A phenylalanine in a loop, flanked by a proline and the aliphatic side chains of a helix, was the landmark of this site on the SWIRM domain of the SWI/SNF complex subunit SWI3C homolog from rice (Oryza sativa subsp. japonica).

The target sequence was: HVVPKHSDWFSPGIVHRLERQVVPQFFSGKSPGNTPEKYMLLRNKVIAKYLENPSKRLAFAECQGLVANTAELYDLSRIVRFLDTWGIINYLASGSVHRG

The starting binder was an antibody Fv: VH: QITLKESGPTLVKPTQTLTLTCTFSGFSLSTRWVSVSWIRQPPGKALEWLALIKYDDEKYNNPSLKSRLTVTKDTSKNQVVLTMTNMDPVDTATYYCARSYFTYKFDYWGQGTLVTVSS VL: DIQMTQSPSSLSTSVGDRVTITCRASQGIFGLIAWYQQKPGKAPKLLIYELDVLYSGVASRFSGSGSGTDFTFTISSLQPEDVATYFCQQHKSFPLTFGQGTKLEIK

Modelled complex:
């Protein structure tokens, strides 16, 4: 698994400043049940799911089972889009294993 | 297909140093967020994590074993080596190497090697 | 260090029954828990990680849940091949630590 150079800031154990703008309610202290730790767990579930088979693109539809209710689906979609946009997931998926 | 295999002595005398080698295939320890751990299990007892080495050469040892542990890697040979000093009969266990990827759950394990520490 | 206290230590039940095993962490682990199955003479096999994510190829009758310090592993309908010892593991912080195990048998 490879990430682009502009995503070298990412670390599994840290919530970077750039991430706080993706789902800001997790970092406000004003939304019960929405904490930086819950964000990090959900983010890491998405990445770990992708890394089970990184040759295949992971789409939002395949991640929907990672949350229990529809209120969480919006946050999940923003997290998946952010990770995809930064190439933390899917960076090399389209071009790799199944060319034969 | 990902495999790991432990190799080294099966009988060690008290005070001796144990050296175990984990040889793996199907992944590289140069891959970002990959790590390999050593984990032991005394007969009939719980698993105990011993040490971990990451793709970027960062290392972590279980503090309960103080400075007895050294872990190193040879990425070109797909090997991780554990050295454990001053062996004692209580260290008798099956020793496993295991891979983690991204977060520290162990998705692939070697078959394990029983190391007996006895006079 | 985060201690993982697993209960019960052993459990005997019938094929088709619902099985529940619990782990309590000595401090919050933010859902960073994994569950393993170990059969005699074999290495552990990862079933569930990050609280409730089913590892690829693992049967859907296995599930995980919990929050804070209290976590539950469930087999919805016990099958004969599920006879094994089950362990939890926290993966939040070093040292990584395991529960003591639950030996599951069929009556």
């Amino acid at each position: 698994h490879v990430v682009p150079k502009h995503s070298d800031w990412f670390s599994p154990g840290i919530v970077h400043r750039l991430e706080r703008q993706v789902v800001p309610q997790f970092f406000s202290g004003k939304s019960p049940g929405n904490t930086p730790e819950k964000y990090m767990l959900l983010r890491n579930k998405v990445i770990a799911k992708y890394l089970e088979n990184p040759s295949k693109r992971l789409a939002f539809a395949e991640c929907q089972g990672l949350v229990a209710n529809t209120a969480e689906l919006y946050d999940l979609s923003r997290i998946v889009r952010f990770l995809d946009t930064w190439g933390i997931i899917n960076y090399l998926a389209s071009g790799s294993v199944h060319r034969g | 297909q990902i495999t790991l295999k432990e190799s080294g002595p099966t009988l060690v005398k008290p005070t001796q140093t144990l050296t175990l080698t984990c040889t793996f295939s199907g992944f590289s320890l140069s891959t970002r967020w990959v790590s390999v751990s050593w984990i032991r299990q005394p007969p009939g007892k719980a698993l105990e994590w011993l040490a971990l080495i990451k793709y970027d050469d960062e290392k972590y040892n279980n503090p309960s074993l103080k400075s007895r542990l050294t872990v190193t890697k040879d990425t070109s040979k797909n090997q991780v080596v554990l050295t454990m000093t001053n062996m004692d009969p209580v260290d008798t266990a099956t020793y496993y190497c295991a891979r983690s990827y991204f977060t520290y759950k162990f998705d692939y394990w070697g078959q394990g090697t029983l190391v007996t520490v006895s006079s | 260090d985060i201690q993982m206290t697993q209960s019960p230590s052993s459990l005997s039940t019938s094929v088709g029954d619902r099985v529940t095993i619990t782990c309590r962490a000595s401090q919050g682990i933010f859902g960073l828990i994994a569950w393993y199955q170990q059969k005699p003479g074999k290495a552990p096999k990862l079933l569930i990680y990050e609280l409730d994510v089913l590892y690829s190829g693992v049967a859907s009758r296995f599930s995980g849940s919990g929050s804070g310090t209290d976590f539950t592993f469930t087999i919805s309908s016990l099958q004969p091949e599920d006879v094994a010892t089950y362990f939890c593991q926290q993966h939040k912080s070093f040292p990584l630590t395991f529960g003591q195990g639950t030996k599951l048998e069929i009556k």

All structures and binding effects here were computed, not measured. HC and LC mark the binder's heavy and light chains, each numbered sequentially, and residues without a chain label belong to the target.

At the start, HC Phe102 in CDR-H3 lay among Phe10, Pro12, Asn44, Ile47, Ala48 and Leu51. HC Trp33 shared part of that patch, and HC Arg32 paired with Asp8. The light chain followed the helical surface from Glu37 to Glu52. Each trial modified the best design so far, called the parent.

With LC V53S and LC Y55Q introduced in the first trial, predicted binding stayed about the same. In CDR-L2, the valine had rested against Lys45, which serine only grazed, and neither residue at LC 55 held a steady contact. LC Tyr49 also left Ala48. These losses apparently mattered little at this stage, and the parent was retained.

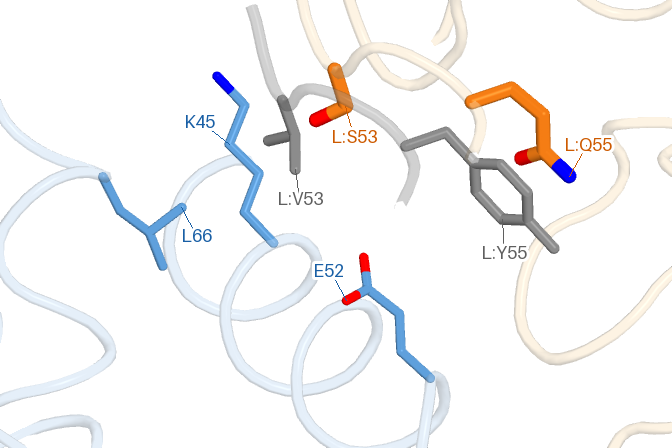
LC V53S and LC Y55Q are shown with Lys45, Glu52 and Leu66, with old side chains gray, new ones orange and target residues blue. These views use one predicted model apiece and draw its polar contacts as dashes; only those that persist from model to model count as bonds in the text.

The variant with LC F30Y and LC Y55R outperformed the parent in predicted binding and replaced it. Either ring at LC 30, in CDR-L1, lay against Glu37, while the new arginine just reached Glu52. Nearby, LC Ser56 gained a hydrogen bond to Glu52 and LC Val53 met Leu66. A positive charge near the glutamate may have helped seat CDR-L2, though neither change was tested alone.

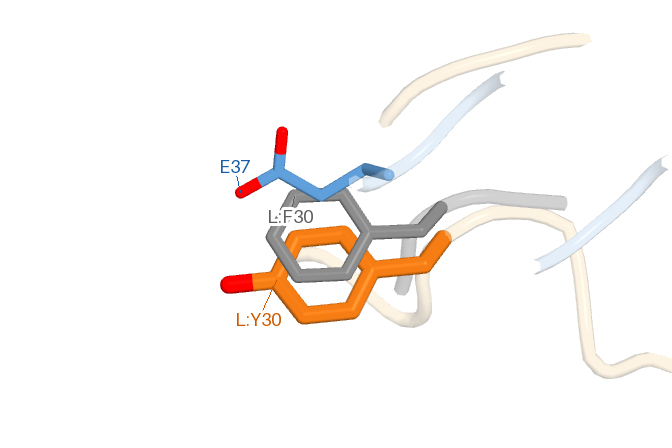
LC F30Y is shown beside Glu37.

HC F102R with LC V53I gave a worse predicted binder and was discarded. The antibody adopted a different pose, with the arginine against Gly65 and Ala68 and hydrogen-bonded to the Val67 backbone. The isoleucine brushed Lys38, whereas valine had covered Lys45 and Leu66. The largely nonpolar patch that had held the phenyl ring was probably a poor home for a charge.

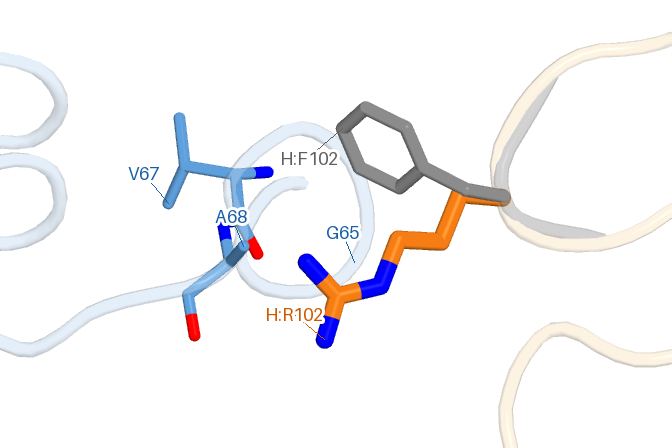
HC F102R is shown with Gly65, Val67 and Ala68, with the old binder laid onto the new pose.

The computed effect of HC V34A, E58K and Y101R was favorable, and all three were carried forward. HC 34 and HC 58 made no lasting target contact before or after. At HC 101, arginine preserved the packing against Leu51 but gave up the tyrosine's hydrogen bond to the His1 backbone. LC Glu50 settled against Lys45. These contacts did not clearly explain the gain.

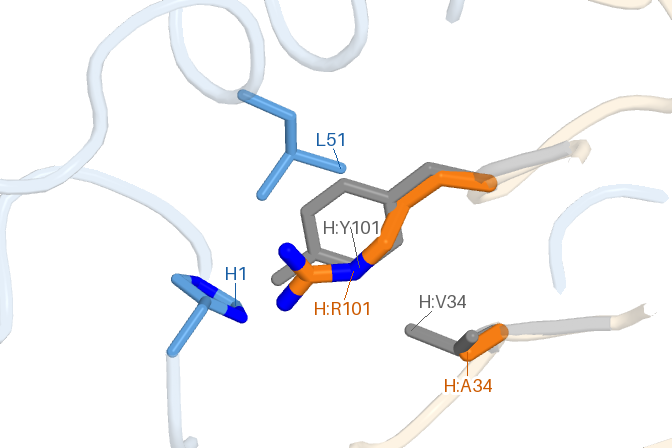
HC Y101R and HC V34A are shown with His1 and Leu51.

For HC Y60H with LC L32Q, the verdict was improved predicted binding, and this became the parent. HC 60, in CDR-H2, had no steady contact either way, and LC 32 traded a glancing contact with Leu41 for one with Met40. HC Arg32 exchanged its Asp8 salt bridge for hydrogen bonds to the side chain and backbone of Ser7. The benefit may therefore have been indirect.

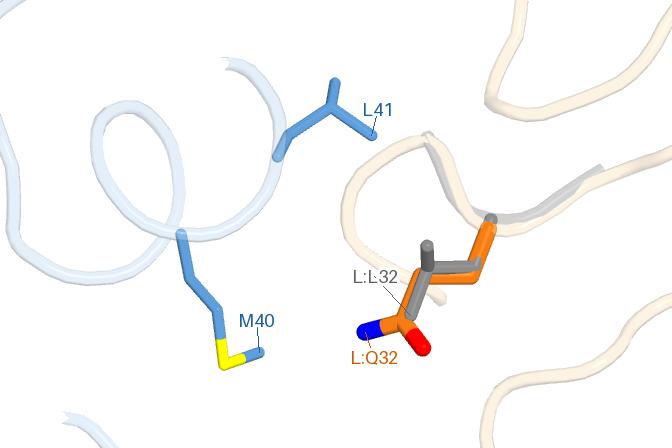
LC L32Q is shown with Met40 and Leu41.

HC F102T with LC S56K was expected to make a far worse binder. Of the phenylalanine's neighbors, threonine retained only Ile47. The backbone hydrogen bond from LC 56 to Glu52 disappeared too, and the pose shifted. A small, branched side chain probably could not fill the space left by the ring, although both chains had lost contacts. Neither change was kept.

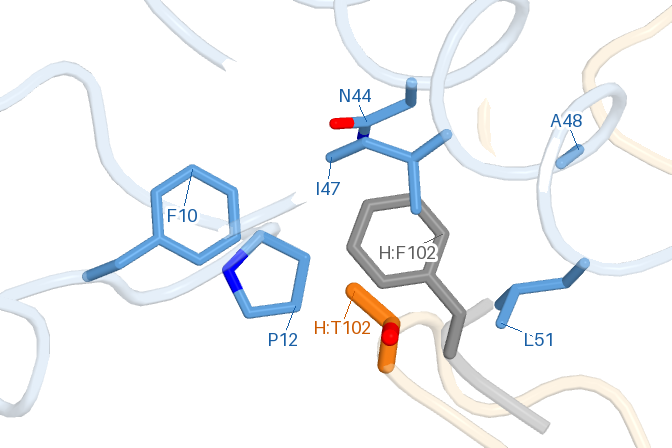
HC F102T is shown with Phe10, Pro12, Asn44, Ile47, Ala48 and Leu51.

When LC Y49D and LC E50D were introduced, modelled binding weakened greatly, so the parent stood. The framework tyrosine had lain against Ala48 and Glu52 and hydrogen-bonded to the latter, and aspartate did none of this. The shorter acid at LC 50 still met Lys45. Losing the ring while placing a negative charge near Glu52 seemed the likelier cause, and HC Trp33 also came away from Phe10 and Pro12.

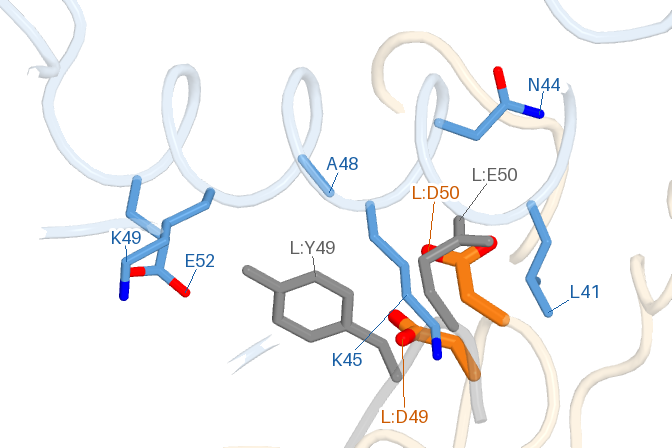
LC E50D and LC Y49D are shown with Leu41, Asn44, Lys45, Ala48, Lys49 and Glu52.

The variant carrying LC Q32W and LC R55Y underperformed the parent in predicted binding and was dropped. Tryptophan spread across Met40, Leu41 and Asn44, where glutamine had only skimmed Met40, and tyrosine lay more fully against Glu52 than arginine had. However, LC Leu51 lost Leu41, HC Arg32 lost Ser7, and the positive charge at LC 55 was gone. The added packing apparently did not compensate.

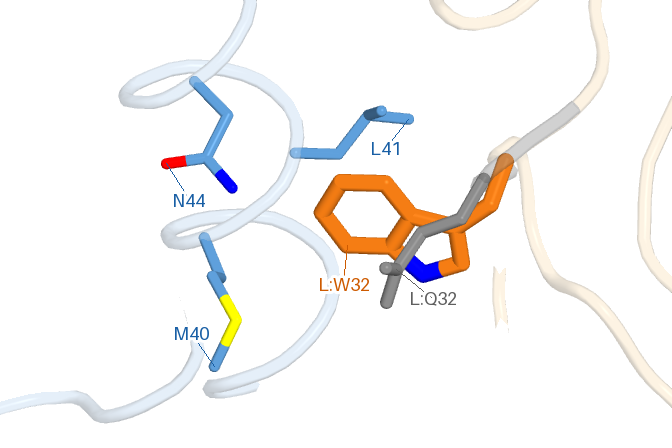
LC Q32W is shown with Met40, Leu41 and Asn44.

HC R32T with LC V53W made a worse binder in the model, and the parent remained. In CDR-H1, threonine gave up the arginine's bonds to Ser7, instead contacting His1 and Val3 and bonding to the His1 backbone. Tryptophan kept the valine's partners, Lys45 and Leu66. The pose shifted, and both HC Phe102 and LC Tyr49 lost Ala48, a displacement that either change could have caused.

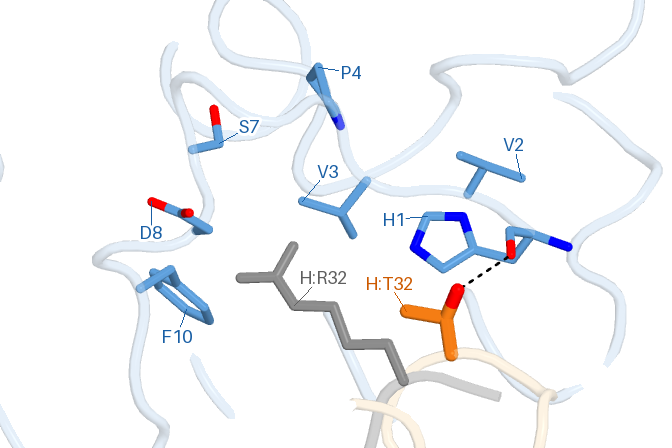
HC R32T is shown with His1, Val3, Ser7, Asp8 and neighboring target residues.

The predicted effect of HC W33I, HC K105Y and LC Q32W was severely detrimental, and none was adopted. In the parent, HC Trp33 had covered Phe10, Pro12 and Leu51, while HC Lys105 and LC Gln32 grazed Ala48 and Met40, respectively. The variant could not be placed reliably, so its contacts were unknown. Removing a broad indole from the nonpolar patch was a plausible cause, but it was never tested alone.

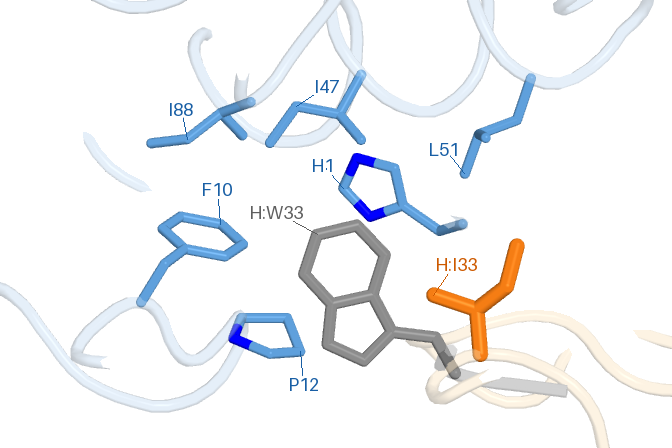
HC W33I is shown with His1, Phe10, Pro12, Ile47, Leu51 and Ile88.

For HC R32S with LC G31W, the computed verdict was much weaker binding, and the pair was set aside. Serine contacted Val2 and bonded to its backbone, in place of the arginine's hold on Ser7. Tryptophan pressed against Glu37, Lys38 and Leu41, where glycine had scarcely met Leu41. As in the earlier LC Q32W and R55Y variant, LC Leu51 lost Leu41, suggesting that bulk in CDR-L1 competed with existing packing.

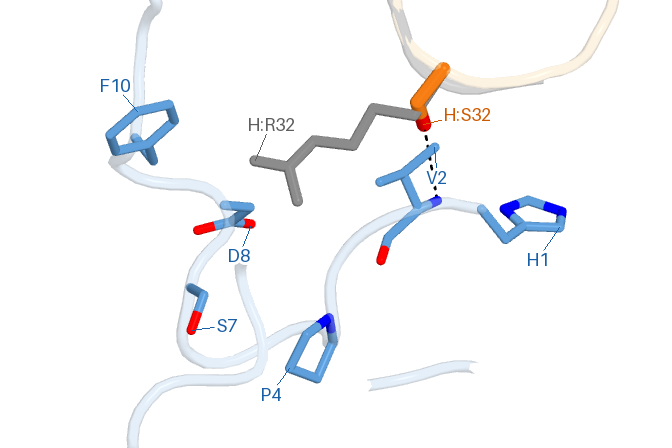
HC R32S is shown with His1, Val2, Pro4, Ser7, Asp8 and Phe10.

HC T103W with LC D52T was predicted to be a worse binder and was not kept. HC Thr103 had lightly touched Pro12 and Asn44, whereas tryptophan lay on Pro12 and Gly13, and the adjacent HC Phe102 lost Phe10. At LC 52, the salt bridge to Lys45 became a hydrogen bond from a neutral side chain. Crowding in CDR-H3 and the lost charge pair could both have contributed.

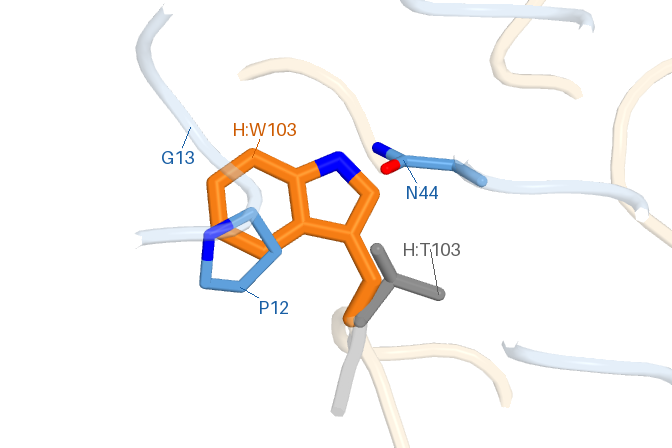
HC T103W is shown with Pro12, Gly13 and Asn44.

When LC D52T was introduced with LC R55Q, expected binding weakened sharply, leaving the parent in place. Threonine again offered Lys45 a hydrogen bond instead of a salt bridge, and glutamine lost the arginine's slight contact with Glu52. Across the interface, HC Arg32 left Ser7 and HC Trp33 left Phe10. CDR-L2 had probably benefited from charges complementary to those on the helix.

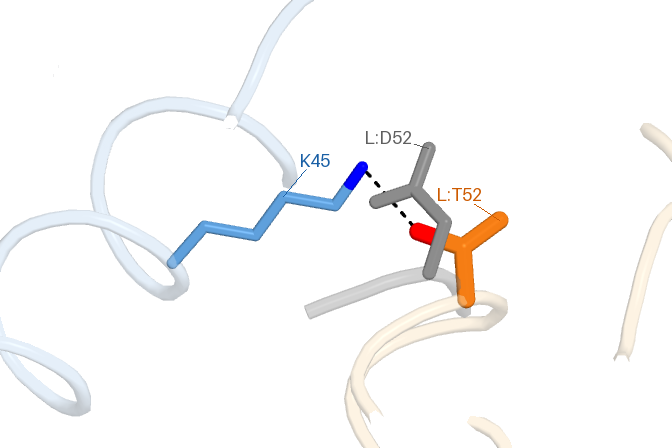
LC D52T is shown beside Lys45.

The variant with LC Y30H and LC E50W fell far below the parent in predicted binding and was discarded. Histidine still lay against Glu37, and tryptophan added Leu41 and Asn44 to the glutamate's contact with Lys45. But an acid beside that lysine was gone, and the heavy chain lost contacts with Ser7 and Pro12. Charge and fit may have mattered more than the surface covered.

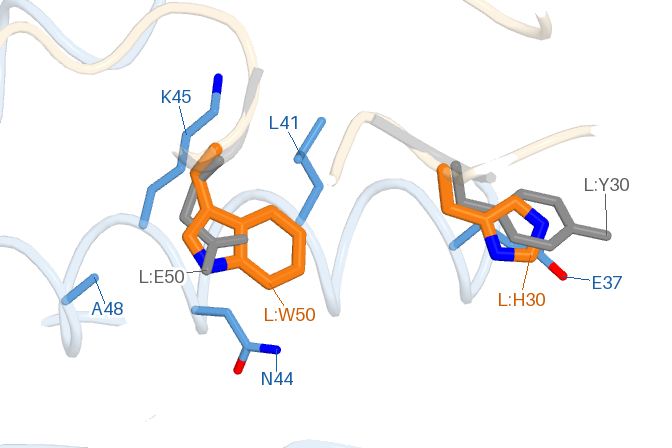
LC E50W and LC Y30H are shown with Glu37, Leu41, Asn44, Lys45 and Ala48.

HC T103Q with LC Y30F brought essentially no change in modelled binding, so the parent stayed. Glutamine rested on Pro12, which threonine had only brushed, and phenylalanine kept the contact with Glu37. HC Phe102 lost Phe10 and LC Leu51 lost Leu41 without an evident net cost. The tyrosine hydroxyl seemed dispensable, unless the glutamine offset its removal.

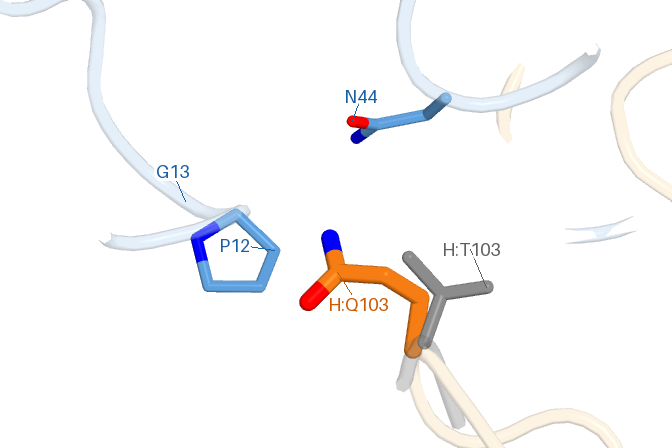
HC T103Q is shown with Pro12, Gly13 and Asn44.

The computed effect of HC F102L, LC Y30S and LC V53S was strongly detrimental, and all were dropped. Leucine held Pro12, Asn44, Ile47 and Ala48 but lost Phe10 and Leu51. Serine at LC 30 still met Glu37, while serine at LC 53 only skimmed Lys45 and Leu66. LC V53S had been tolerated in the first trial, but the valine then had no packing against Leu66 to lose.

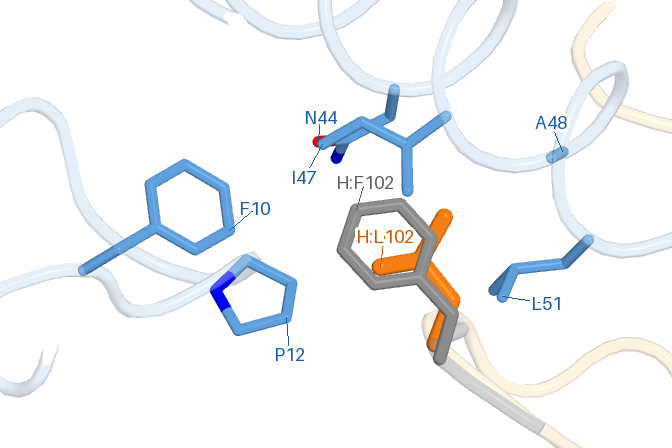
HC F102L is shown with Phe10, Pro12, Asn44, Ile47, Ala48 and Leu51.

For LC Y30F, V53T and K92R, the verdict was weaker predicted binding, and the parent was retained. The ring at LC 30 stayed on Glu37, and LC 92 in CDR-L3 had no steady partner either way. Threonine loosened the valine's contacts with Lys45 and Leu66, and LC Leu51 lost Leu41. Since LC Y30F had been tolerated earlier, suspicion fell on replacing a methyl with a hydroxyl at LC 53.

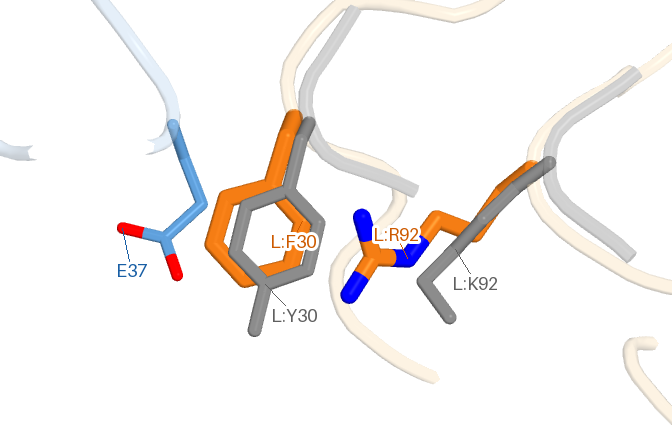
LC Y30F and LC K92R are shown with Glu37.

LC Y30T with LC R55Q was expected to bind less well and was not adopted. Threonine only grazed Glu37 and Leu41, where tyrosine had lain against Glu37. Glutamine remained marginally in touch with Glu52 but lacked the arginine's charge, and heavy-chain contacts with Ser7 and Pro12 were lost. Either the missing ring or the missing charge could have accounted for the decline.

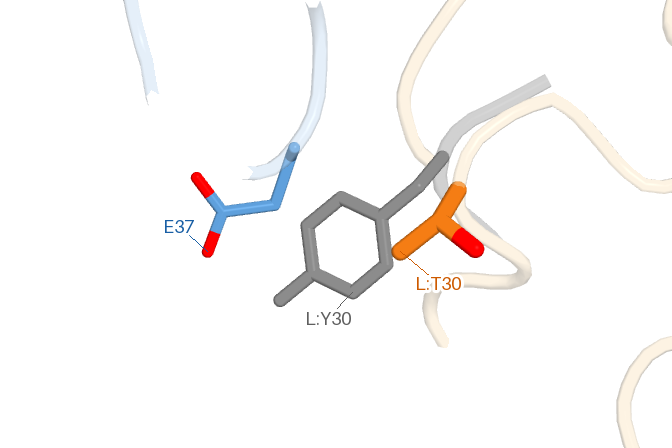
LC Y30T is shown beside Glu37.

With HC F102L, LC Y30S and LC R55K introduced, predicted binding weakened only slightly, and the parent stood. Leucine kept all the phenylalanine's partners except Phe10, serine met Glu37, and lysine brushed Glu52 as arginine had. The first two changes had fared much worse alongside LC V53S. That suggested value in keeping LC Val53, although it lost Leu66 here and the lysine might itself have helped.

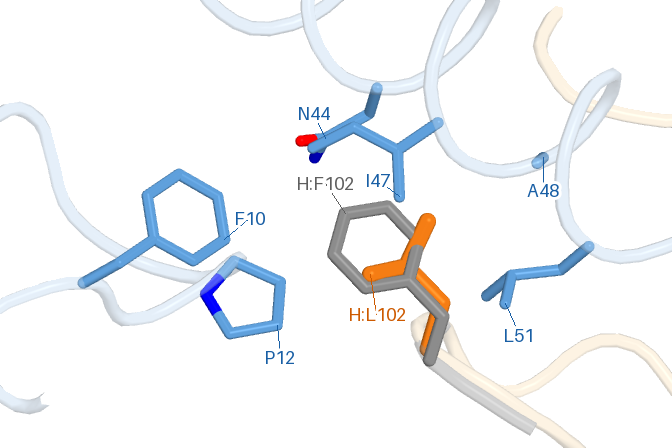
HC F102L is shown among Phe10, Pro12, Asn44, Ile47, Ala48 and Leu51.

The best design overall came from the fifth trial and carried HC V34A, E58K, Y60H and Y101R with LC F30Y, L32Q and Y55R. It was predicted to bind far better than the start, and its interface was modelled with confidence.

Its sequence was: VH: QITLKESGPTLVKPTQTLTLTCTFSGFSLSTRWASVSWIRQPPGKALEWLALIKYDDKKHNNPSLKSRLTVTKDTSKNQVVLTMTNMDPVDTATYYCARSRFTYKFDYWGQGTLVTVSS VL: DIQMTQSPSSLSTSVGDRVTITCRASQGIYGQIAWYQQKPGKAPKLLIYELDVLRSGVASRFSGSGSGTDFTFTISSLQPEDVATYFCQQHKSFPLTFGQGTKLEIK

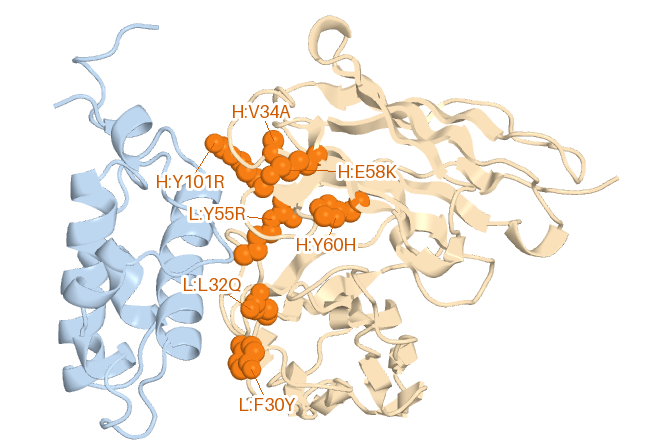
The whole final complex is shown with the target pale blue, the binder pale orange and side chains that differ from the start as orange spheres.

Because changes always came in groups, the preferences at single positions remained inferences. On the heavy chain, the predictions favored aromatic side chains, HC Phe102 and HC Trp33, over the nonpolar patch around Phe10, Pro12 and Leu51. Leucine was at best a near substitute at HC 102. HC Arg32 was preferred to short polar residues beside Ser7 and Asp8.

On the light chain, they favored LC Tyr49 against Ala48 and Glu52, acids at LC 50 and LC 52 beside Lys45, and a compact nonpolar valine at LC 53 against Lys45 and Leu66. They also favored a positive residue at LC 55 near Glu52, the backbone bond from LC Ser56 to that glutamate, and tyrosine or phenylalanine at LC 30 over Glu37. They disfavored charged or small polar residues at HC 102, removal of the complementary charges in CDR-L2, and extra tryptophans around the rim, where added bulk repeatedly came with lost contacts elsewhere.